Reading an antibody interface on a DUF982 domain, one trial at a time

The target is a DUF982 domain-containing protein from Mesorhizobium, and the chain shown may be only one domain of it. The binder is an antibody Fv, a heavy-chain variable domain paired with a light-chain one. Residues are numbered straight along each chain, not by an antibody scheme.

Target sequence: MTLVRPADGVSPGATRDGGAAMDEAWFSRPVPVANGISGEINNVLNANQAIDLLTKHWRGAGSQKHKTALRACRQAMNGGIAADLARDALIDAAREAHMLVE

Starting binder: VH: EVQLVESGGGLVQPGGSLRLSCAASGFSLSLYAIHWVRQAPGKGLEWVARINTNRGRTNYADSVKGRFTISADTSKNTAYLQMNSLRAEDTAVYYCARFNFDSSLTPSFYWGQGTLVTVSS VL: DIQMTQSPSSLSASVGDRVTITCRASQDIYDFLAWYQQKPGKAPKLLIYSADNLESGVPSRFSGSGSGTDFTLTISSLQPEDFATYYCQQDYSSPSTFGQGTKVEIK

Folding the sequences together gives this model.
């Protein structure tokens, strides 16, 4: 069977819902994003963290880029696309929302 | 343009083996998962397997687990389905497909033309 | 596994009719729902992706709606070329799963 690469296997799921865990889809580099409500700067490390930000702390939710980022992050969690494609979508949405720390 | 082209189908006896190929163009297999989906004559669509080369992950339908192996050669941008211990109920048209539910870059779902596998004496 | 249940399994309709097909997921799939049309001897043709986005080149009489677990495909005015089998698909969770299909036949 194919060996699991270290970067893909960073989130063991032994304690989650009886053992099966979603891959958190880790980004190759963090995305520094200001929380849309608190203004706190967080380094977003993976698609799971991005989904939390996009659903709970997003400024101007509902734009096309926001929707695209959320779908891309969810698809990355499912393994349908590479995590860094979701990272690109998050950056684009965060820039539009003036939440990207540059 | 995105294309998926299946090949390798044919007639095989029960217990035999066959390898299907899915040549992808217009995108990289390193970025998108590839699926195999089959359709037996007169029946609905049945998902068979998925490979995510980025993470080295594979998934299989229970009906084929242990008999089928999905793999990919990213240097050739080609996915494969090795089918062993074939049974009559594996007779189907086999499609490879890419499924994107991300709408932003005019992504759409892409299917190959299908390749027929017939398992019969 | 996420079960996809289509309703009805078949229907008869006339040209010009409004047709509605429903699909229910056994758990939340957000908007990771696609609709396909398939004619005999052909590969499935994507109509709708992400629950309500019309694929390029698909006539505007097709529309999709819903999110979460309940989804609908609507054909506002059925045309002769629309007699086919329709499938829903989720690809939120592995394994990706399909509804059993809805055959739309001429009355």
């Amino acid at each position: 069977m194919t060996l699991v690469r270290p970067a893909d296997g960073v989130s063991p799921g032994a304690t989650r819902d009886g053992g099966a865990a979603m891959d958190e889809a880790w980004f190759s580099r963090p995305v520094p994003v200001a929380n849309g409500i608190s203004g706190e700067i967080n380094n977003v490390l993976n698609a799971n963290q991005a989904i939390d930000l996009l659903t709970k702390h997003w400024r101007g939710a509902g734009s096309q880029k926001h929707k695209t980022a959320l779908r891309a992050c969810r698809q990355a969690m499912n393994g349908g696309i590479a995590a860094d494609l979701a990272r690109d979508a998050l950056i684009d949405a965060a820039r539009e929302a003036h939440m990207l720390v540059e | 343009e995105v294309q998926l082209v299946e090949s390798g189908g044919g007639l095989v006896q029960p217990g035999g083996s066959l390898r299907l190929s899915c040549a992808a163009s217009g995108f990289s297999l390193s970025l998108y998962a590839i699926h195999w989906v089959r359709q037996a004559p007169g029946k609905g669509l049945e998902w068979v397997a998925r490979i995510n080369t980025n993470r080295g992950r594979t998934n299989y339908a229970d009906s084929v687990k242990g008999r089928f192996t999905i793999s990919a050669d990213t240097s050739k941008n080609t996915a494969y389905l090795q089918m062993n211990s074939l049974r009559a109920e594996d007779t189907a048209v086999y499609y490879c497909a890419r499924f994107n539910f991300d709408s932003s870059l005019t992504p759409s779902f892409y299917w190959g033309q299908g390749t027929l596998v017939t398992v019969s004496s | 596994d996420i079960q996809m249940t289509q309703s009805p399994s078949s229907l008869s309709a006339s040209v010009g009719d409004r047709v509605t097909i429903t699909c229910r997921a056994s758990q939340d799939i957000y908007d990771f729902l696609a609709w396909y049309q398939q004619k005999p001897g052909k590969a499935p043709k994507l109509l709708i992706y992400s629950a309500d986005n019309l694929e390029s080149g698909v006539p505007s009489r097709f529309s999709g709606s819903g999110s979460g677990t309940d989804f609908t495909l609507t054909i506002s005015s059925l045309q002769p070329e629309d007699f086919a089998t329709y499938y829903c698909q989720q690809d939120y969770s592995s394994p990706s799963t399909f509804g059993q299909g809805t055959k739309v036949e001429i009355k």

The site combines three surfaces. A helical stretch presents Lys67, Thr68, Arg71, Arg74 and Gln75, so it is polar and positively charged. Next comes a tight turn, Asn78 to Ala82, with glycines at 79 and 80 and plenty of exposed backbone. A loop from Thr15 to Asp23 lies alongside. At the start, the heavy chain mostly covers the turn and the light chain mostly covers the arginines. Every structure here is modelled, and every verdict on binding is computed from such models, not measured.

Trial 1 puts serine in place of heavy-chain Asn52 and proline in place of light-chain Ser94. Asn52, in CDR-H2, hydrogen-bonds to the backbone of target Gly79 and rests on it; Ser94, in CDR-L3, only grazes Asn78. The double mutant should bind the target far more avidly than the starting design, by prediction, and becomes the incumbent. Ser52 keeps the Gly79 contact without the hydrogen bond, Pro94 has no lasting contact, and heavy-chain Thr53 now bonds to Gly79 backbone-to-backbone and reaches Ile81. Perhaps the smaller serine lets the loop resettle, but the two mutations can't be separated.

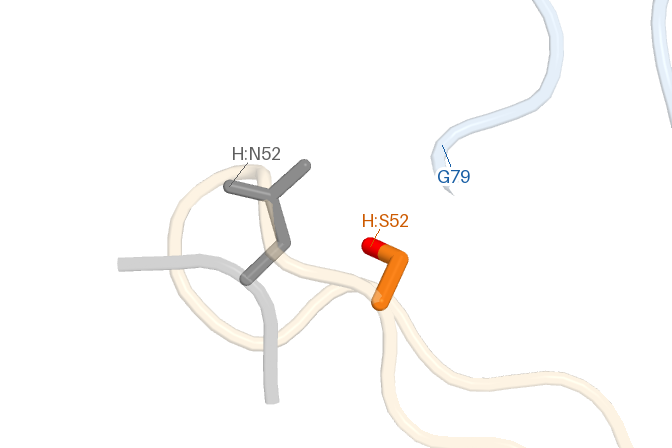
Close-up of serine in place of heavy-chain Asn52 near target Gly79, with the old side chain gray, the new one orange and the target's residues blue. Here and below, any dashes link polar atoms that lie close in one sampled model; the text follows the consensus of the predictions, so the two can differ.

Trial 2 puts arginine in place of heavy-chain Leu31, tyrosine in place of heavy-chain Ser52 and alanine in place of light-chain Ser93. Leu31 bonds backbone-to-backbone with target Ala82 and covers it, Ser52 sits on Gly79, and Ser93 has a marginal contact with Asn78. The triple variant showed strongly reduced predicted binding to the target, so the incumbent stays. The model doesn't settle on a reliable arrangement, so there are no new contacts to interpret. Two much larger side chains against a tight turn may be hard to fit.

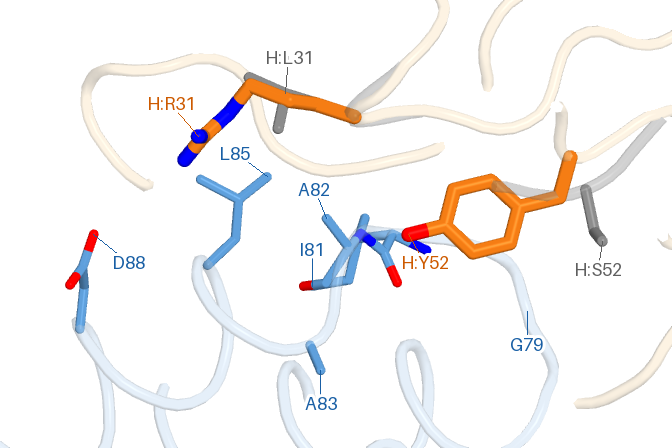
Close-up of arginine in place of heavy-chain Leu31 and tyrosine in place of heavy-chain Ser52, laid onto the earlier design's pose, with target Gly79, Ile81, Ala82 and Leu85 among the residues drawn.

Trial 3 puts asparagine in place of heavy-chain Leu105, which has no lasting contact, and glutamate in place of light-chain Phe32, which lies across target Arg71, Arg74 and Gln75. The pair is thought to leave this binder about as able to bind the target, as predicted, and the incumbent is kept. Glu32 stays against Arg71 and forms a salt bridge with Arg74, while Asn105 hydrogen-bonds to Asp92. A plausible reading is that the new charge pairing offsets the lost aromatic surface.

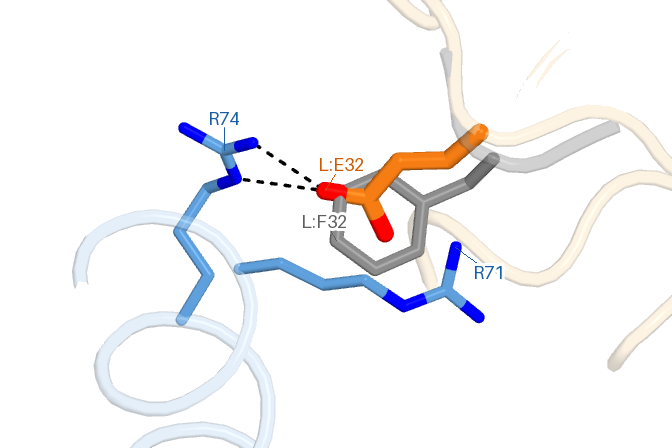
Close-up of glutamate in place of light-chain Phe32, with the old binder laid onto the new pose and target Arg71 and Arg74 drawn.

Trial 4 makes four mutations: tyrosine in place of heavy-chain Thr53, histidine in place of heavy-chain Asn100, methionine in place of light-chain Tyr30 and glycine in place of light-chain Asp31. Thr53 contacts target Gly79 and Ile81, Asn100 skims Gln75, Gly80 and Ile81, Tyr30 rests on Arg74, and Asp31 holds Arg71 in a salt bridge. The quadruple mutant should bind the target far less avidly than the incumbent, by prediction, and is dropped. Tyr53 and His100 actually gain contact, but Met30 and Gly31 lose theirs. Losing the Asp31 charge opposite Arg71 probably hurts, even though light-chain Asp91 now pairs with that arginine.

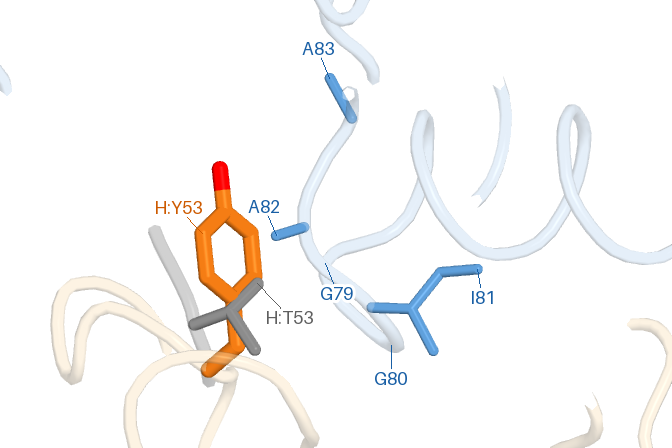
Close-up of tyrosine in place of heavy-chain Thr53, with target Gly79, Gly80, Ile81, Ala82 and Ala83 drawn.

Trial 5 puts tyrosine in place of heavy-chain Leu31, asparagine in place of heavy-chain Ser52, leucine in place of heavy-chain Ser103 and serine in place of light-chain Pro94. Leu31 and Ser52 have their contacts with target Ala82 and Gly79; Ser103 just meets Thr68, and Pro94 touches nothing lasting. The variant showed reduced predicted binding to the target, and the incumbent stands. Tyr31 keeps the Ala82 bond and adds Leu85, Asn52 regains its hydrogen bond to the Gly79 backbone, and Leu103 reaches Leu85. Two of these mutations undo trial 1, which fits the loss, but the other two cloud the comparison.

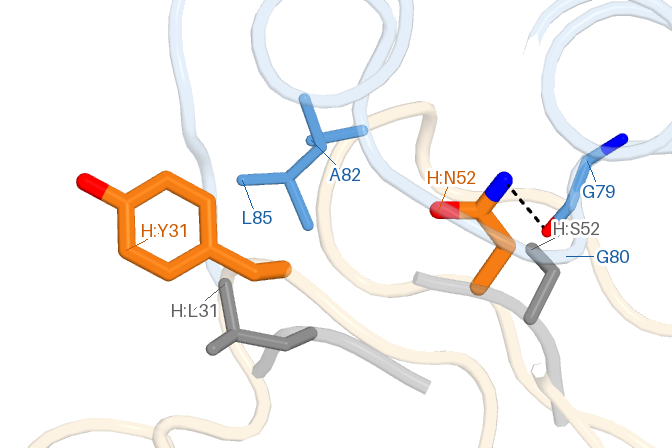
Close-up of tyrosine in place of heavy-chain Leu31 and asparagine in place of heavy-chain Ser52, with target Gly79, Gly80, Ala82 and Leu85 drawn.

Trial 6 rewrites three neighbours in CDR-L1: tryptophan in place of light-chain Tyr30, histidine in place of Asp31 and glycine in place of Phe32. Together the old residues cover target Arg71, Arg74 and Gln75, with Asp31 supplying the salt bridge to Arg71. The triple variant is thought to leave this binder less able to bind the target, as predicted, and the incumbent remains. Trp30 turns to Lys67 and Leu70, His31 hardly meets Arg71, and Gly32 meets nothing. The likely cost is the lost negative charge and side-chain cover beside the arginines.

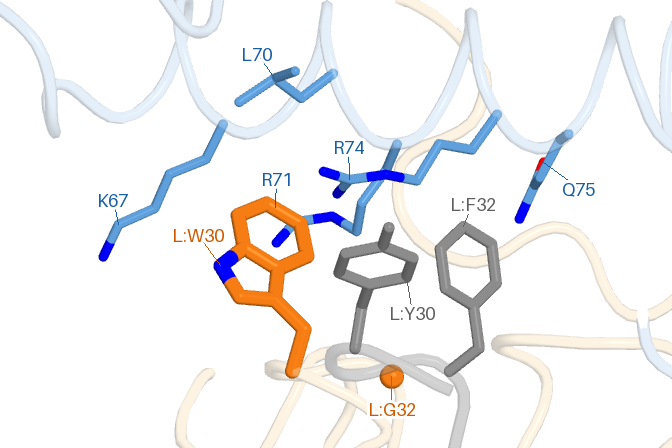
Close-up of tryptophan in place of light-chain Tyr30 and glycine in place of light-chain Phe32, with target Lys67, Leu70, Arg71, Arg74 and Gln75 drawn.

Trial 7 puts asparagine in place of heavy-chain Ser52, isoleucine in place of heavy-chain Phe101, leucine in place of light-chain Tyr30 and asparagine in place of light-chain Tyr92. Ser52 sits on target Gly79, Phe101 lightly meets Arg71 and Gln75, Tyr30 covers Arg74, and Tyr92 hydrogen-bonds to Asn78 through its own backbone. This quadruple mutant should bind the target far less avidly than the incumbent, by prediction, so nothing carries forward. Asn52 regains the Gly79 backbone bond, Ile101 shifts to Ala72, Leu30 stays on Arg74, and Asn92 keeps its backbone bond. With so much contact retained, the cause stays open.

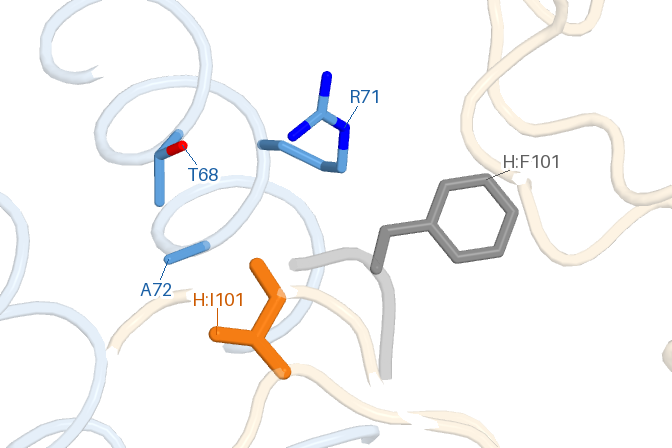
Close-up of isoleucine in place of heavy-chain Phe101, with the old binder laid onto the new pose and target Thr68, Arg71 and Ala72 drawn.

Trial 8 puts proline in place of heavy-chain Arg50 and glycine in place of heavy-chain Asn100. Arg50 hydrogen-bonds to the backbone of target Asn78, while Asn100 lightly meets Gln75, Gly80 and Ile81. The double variant showed strongly reduced predicted binding to the target, and the incumbent stays. Pro50 makes no lasting contact, and Gly100 bonds to Arg71 through its backbone. Proline cannot replace arginine's long polar side chain, which likely contributes.

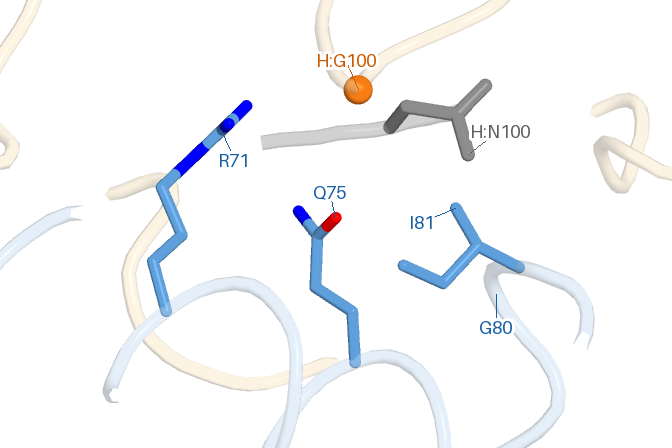
Close-up of glycine in place of heavy-chain Asn100, with target Arg71, Gln75, Gly80 and Ile81 drawn.

Trial 9 puts tyrosine in place of heavy-chain Leu31, tyrosine in place of heavy-chain Asn100, glutamate in place of light-chain Asp31 and threonine in place of light-chain Pro94. The old residues give the Ala82 contacts, a light touch on the turn, the Arg71 salt bridge and nothing lasting, respectively. The variant is thought to leave this binder far less able to bind the target, as predicted, and it is set aside. Tyr31 and Tyr100 both spread over more of the target, and Thr94 bonds to Asn78, but Glu31 loses Arg71 and only nears Lys67. Keeping the charge while lengthening the side chain apparently isn't enough to keep that pairing.

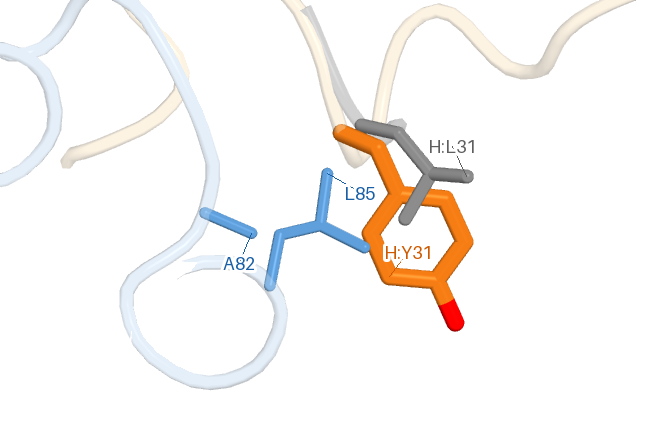
Close-up of tyrosine in place of heavy-chain Leu31, with target Ala82 and Leu85 drawn.

Trial 10 puts histidine in place of heavy-chain Asn54, leucine in place of heavy-chain Asn100 and tyrosine in place of light-chain Phe32. Asn54 hydrogen-bonds to target Asp23, Asn100 skims the turn, and Phe32 lies over Arg71, Arg74 and Gln75. The triple mutant should bind the target less avidly than the incumbent, by prediction, and the incumbent holds. His54 moves to the Gly79 backbone, Ile81 and Ala82; Leu100 gains contact; Tyr32 adds a hydrogen bond to Arg74. Those gains don't explain the decline.

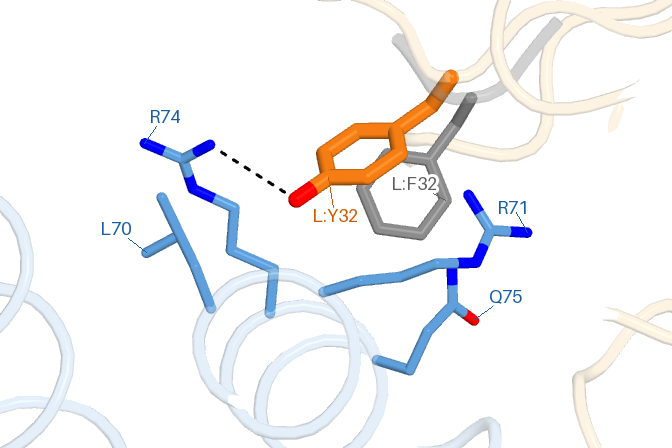
Close-up of tyrosine in place of light-chain Phe32, with target Leu70, Arg71, Arg74 and Gln75 drawn.

Trial 11 returns to the trial 3 pair, asparagine in place of heavy-chain Leu105 and glutamate in place of light-chain Phe32, and adds asparagine in place of light-chain Asp91 and leucine in place of light-chain Pro95. Phe32 covers the arginines; the other three have no lasting contact. The variant showed improved predicted binding to the target and becomes the incumbent, all four mutations included. Glu32 again pairs with Arg74, Asp31 now reaches Arg74 too, Asn91 bonds to Gln75 through its backbone, and Leu95 just meets Gly18. Since the first pair alone changed little, the gain seems to need one or both CDR-L3 mutations.

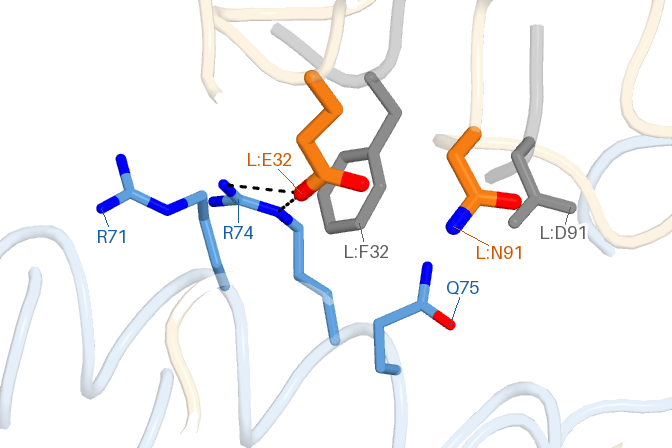
Close-up of glutamate in place of light-chain Phe32 and asparagine in place of light-chain Asp91, with target Arg71, Arg74 and Gln75 drawn.

Trial 12 puts tyrosine in place of heavy-chain Ala33 and isoleucine in place of heavy-chain Arg57. Ala33 sits on target Gly80 and bonds to it backbone-to-backbone; Arg57 hydrogen-bonds to the backbone of Ala21. The double variant is thought to leave this binder far less able to bind the target, as predicted, and the incumbent is unchanged. Again the model offers no dependable pose. Tyrosine's bulk where alanine meets the turn is a reasonable suspect, though this trial can't isolate it.

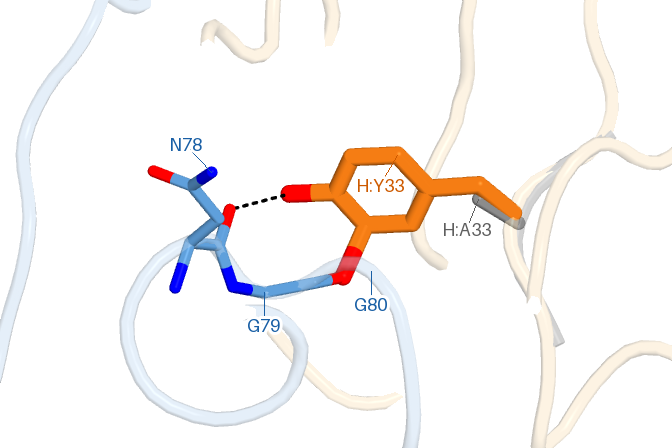
Close-up of tyrosine in place of heavy-chain Ala33, with target Asn78, Gly79 and Gly80 drawn.

Trial 13 puts proline in place of light-chain Asp31, glycine in place of light-chain Ser50 and asparagine in place of light-chain Leu95. Asp31 pairs with target Arg71 and Arg74, Ser50 hydrogen-bonds to Arg71, and Leu95 grazes Gly18. The triple mutant should bind the target less avidly than the incumbent, by prediction, and is not kept. Pro31 and Gly50 retain only faint contact, and Asn95 has none that lasts. Glu32 picks up Arg71, but probably can't make up for the lost charge and hydrogen bond.

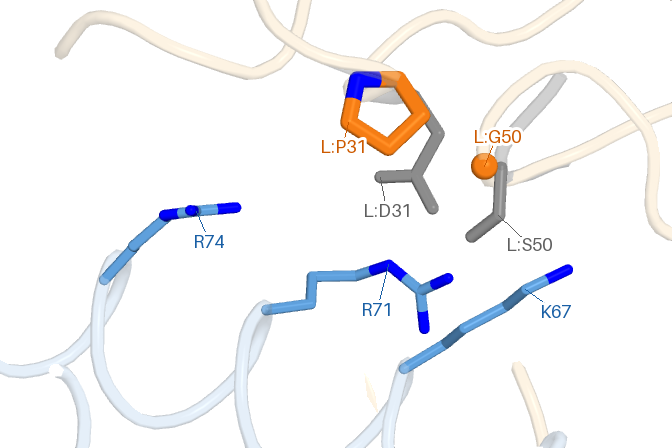
Close-up of proline in place of light-chain Asp31 and glycine in place of light-chain Ser50, with target Lys67, Arg71 and Arg74 drawn.

Trial 14 puts asparagine in place of heavy-chain Ser52, leucine in place of heavy-chain Phe101 and aspartate in place of heavy-chain Ser103. Ser52 rests on target Gly79, Phe101 on Arg71 and Gln75, and Ser103 is at the edge of Thr68. The variant showed strongly reduced predicted binding to the target, leaving the incumbent in place. Asn52 regains its bond to the Gly79 backbone, Leu101 moves to Ala72 and bonds to Gln75 through its backbone, and Asp103 finds no partner. Arg55 even gains a salt bridge with Asp23, so the contacts don't account for the size of the loss.

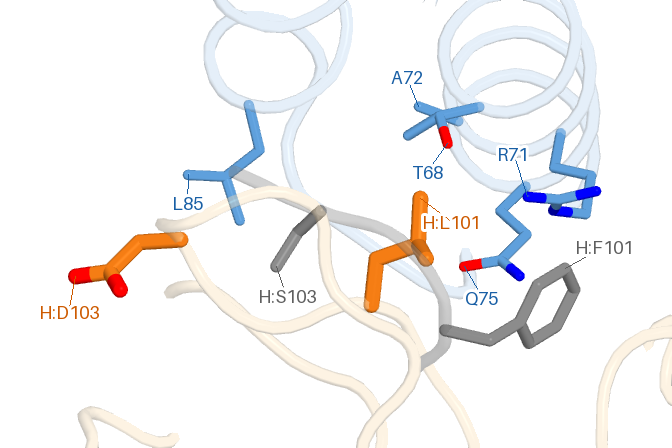
Close-up of leucine in place of heavy-chain Phe101 and aspartate in place of heavy-chain Ser103, with target Thr68, Arg71, Ala72, Gln75 and Leu85 drawn.

Trial 15 puts isoleucine in place of heavy-chain Arg57, alanine in place of heavy-chain Phe101 and phenylalanine in place of light-chain Asn91. Arg57 hydrogen-bonds to the backbone of target Ala21, Phe101 lies on Arg71 and Gln75, and Asn91 bonds to Gln75 through its backbone. The triple variant is thought to leave this binder better able to bind the target, as predicted, and it replaces the incumbent. All three new residues touch the target only lightly. Elsewhere, Arg50 bonds to Asn78, and Ser52 and Asn54 bond to the Gly79 backbone; these polar contacts may compensate for what is lost.

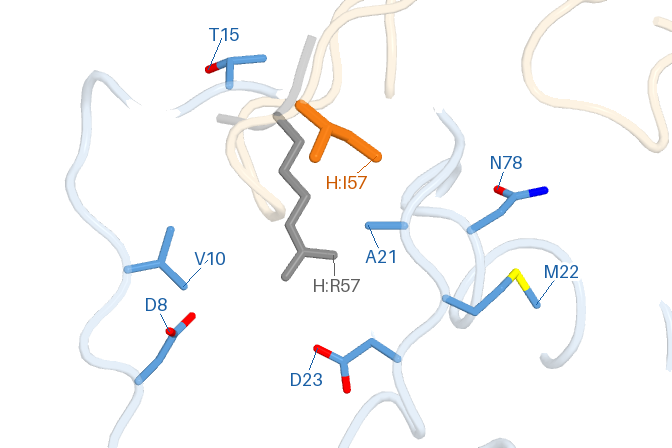
Close-up of isoleucine in place of heavy-chain Arg57, with target Thr15, Ala21, Met22, Asp23 and Asn78 among the residues drawn.

That last incumbent is the best design overall, predicted to bind far better than the starting one.

Final binder: VH: EVQLVESGGGLVQPGGSLRLSCAASGFSLSLYAIHWVRQAPGKGLEWVARISTNRGITNYADSVKGRFTISADTSKNTAYLQMNSLRAEDTAVYYCARFNADSSNTPSFYWGQGTLVTVSS VL: DIQMTQSPSSLSASVGDRVTITCRASQDIYDELAWYQQKPGKAPKLLIYSADNLESGVPSRFSGSGSGTDFTLTISSLQPEDFATYYCQQFYSPLSTFGQGTKVEIK

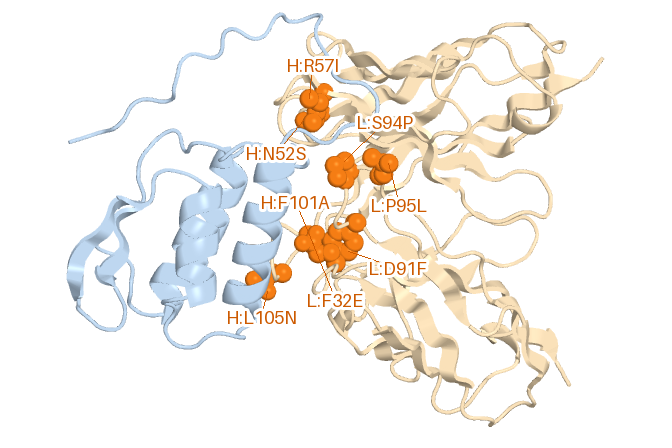
The whole final complex, with the target pale blue, the binder pale orange and the side chains that differ from the start shown as orange spheres.

What does this target want from a binder? On the heavy chain, the predictions favor a compact fit to the turn: Leu31 on Ala82, Ala33 on Gly80 and Ser52 on Gly79. Larger replacements at 31 and 33 appear only in losing combinations, as do tyrosine and asparagine at 52. Polar reach matters beside them: Arg50 to Asn78, Asn54 to the Gly79 backbone, and Arg55 to Asp23 and nearby backbone. Proline at 50 is best avoided, with the caveat that it was tried alongside another mutation.

On the light chain, the arginines call for negative charge. Asp31 is the clearest case: glycine, histidine, glutamate and proline all sit in weaker designs, so both its charge and its length seem to matter, though never tested alone. Glutamate at 32 is tolerated and sits in the best design, while glycine and tyrosine there come with losses. Keep Tyr30 on Arg74 and Ser50 on Arg71.

Some positions look more forgiving. Arg57 is dispensable in the right company, and alanine at heavy-chain 101 is accepted where isoleucine and leucine were in losing sets. At heavy-chain 100, every replacement of asparagine comes with a loss, even those gaining contact. More contact alone is a poor guide here; the predictions favor small residues at the turn and well-placed acids at the arginines.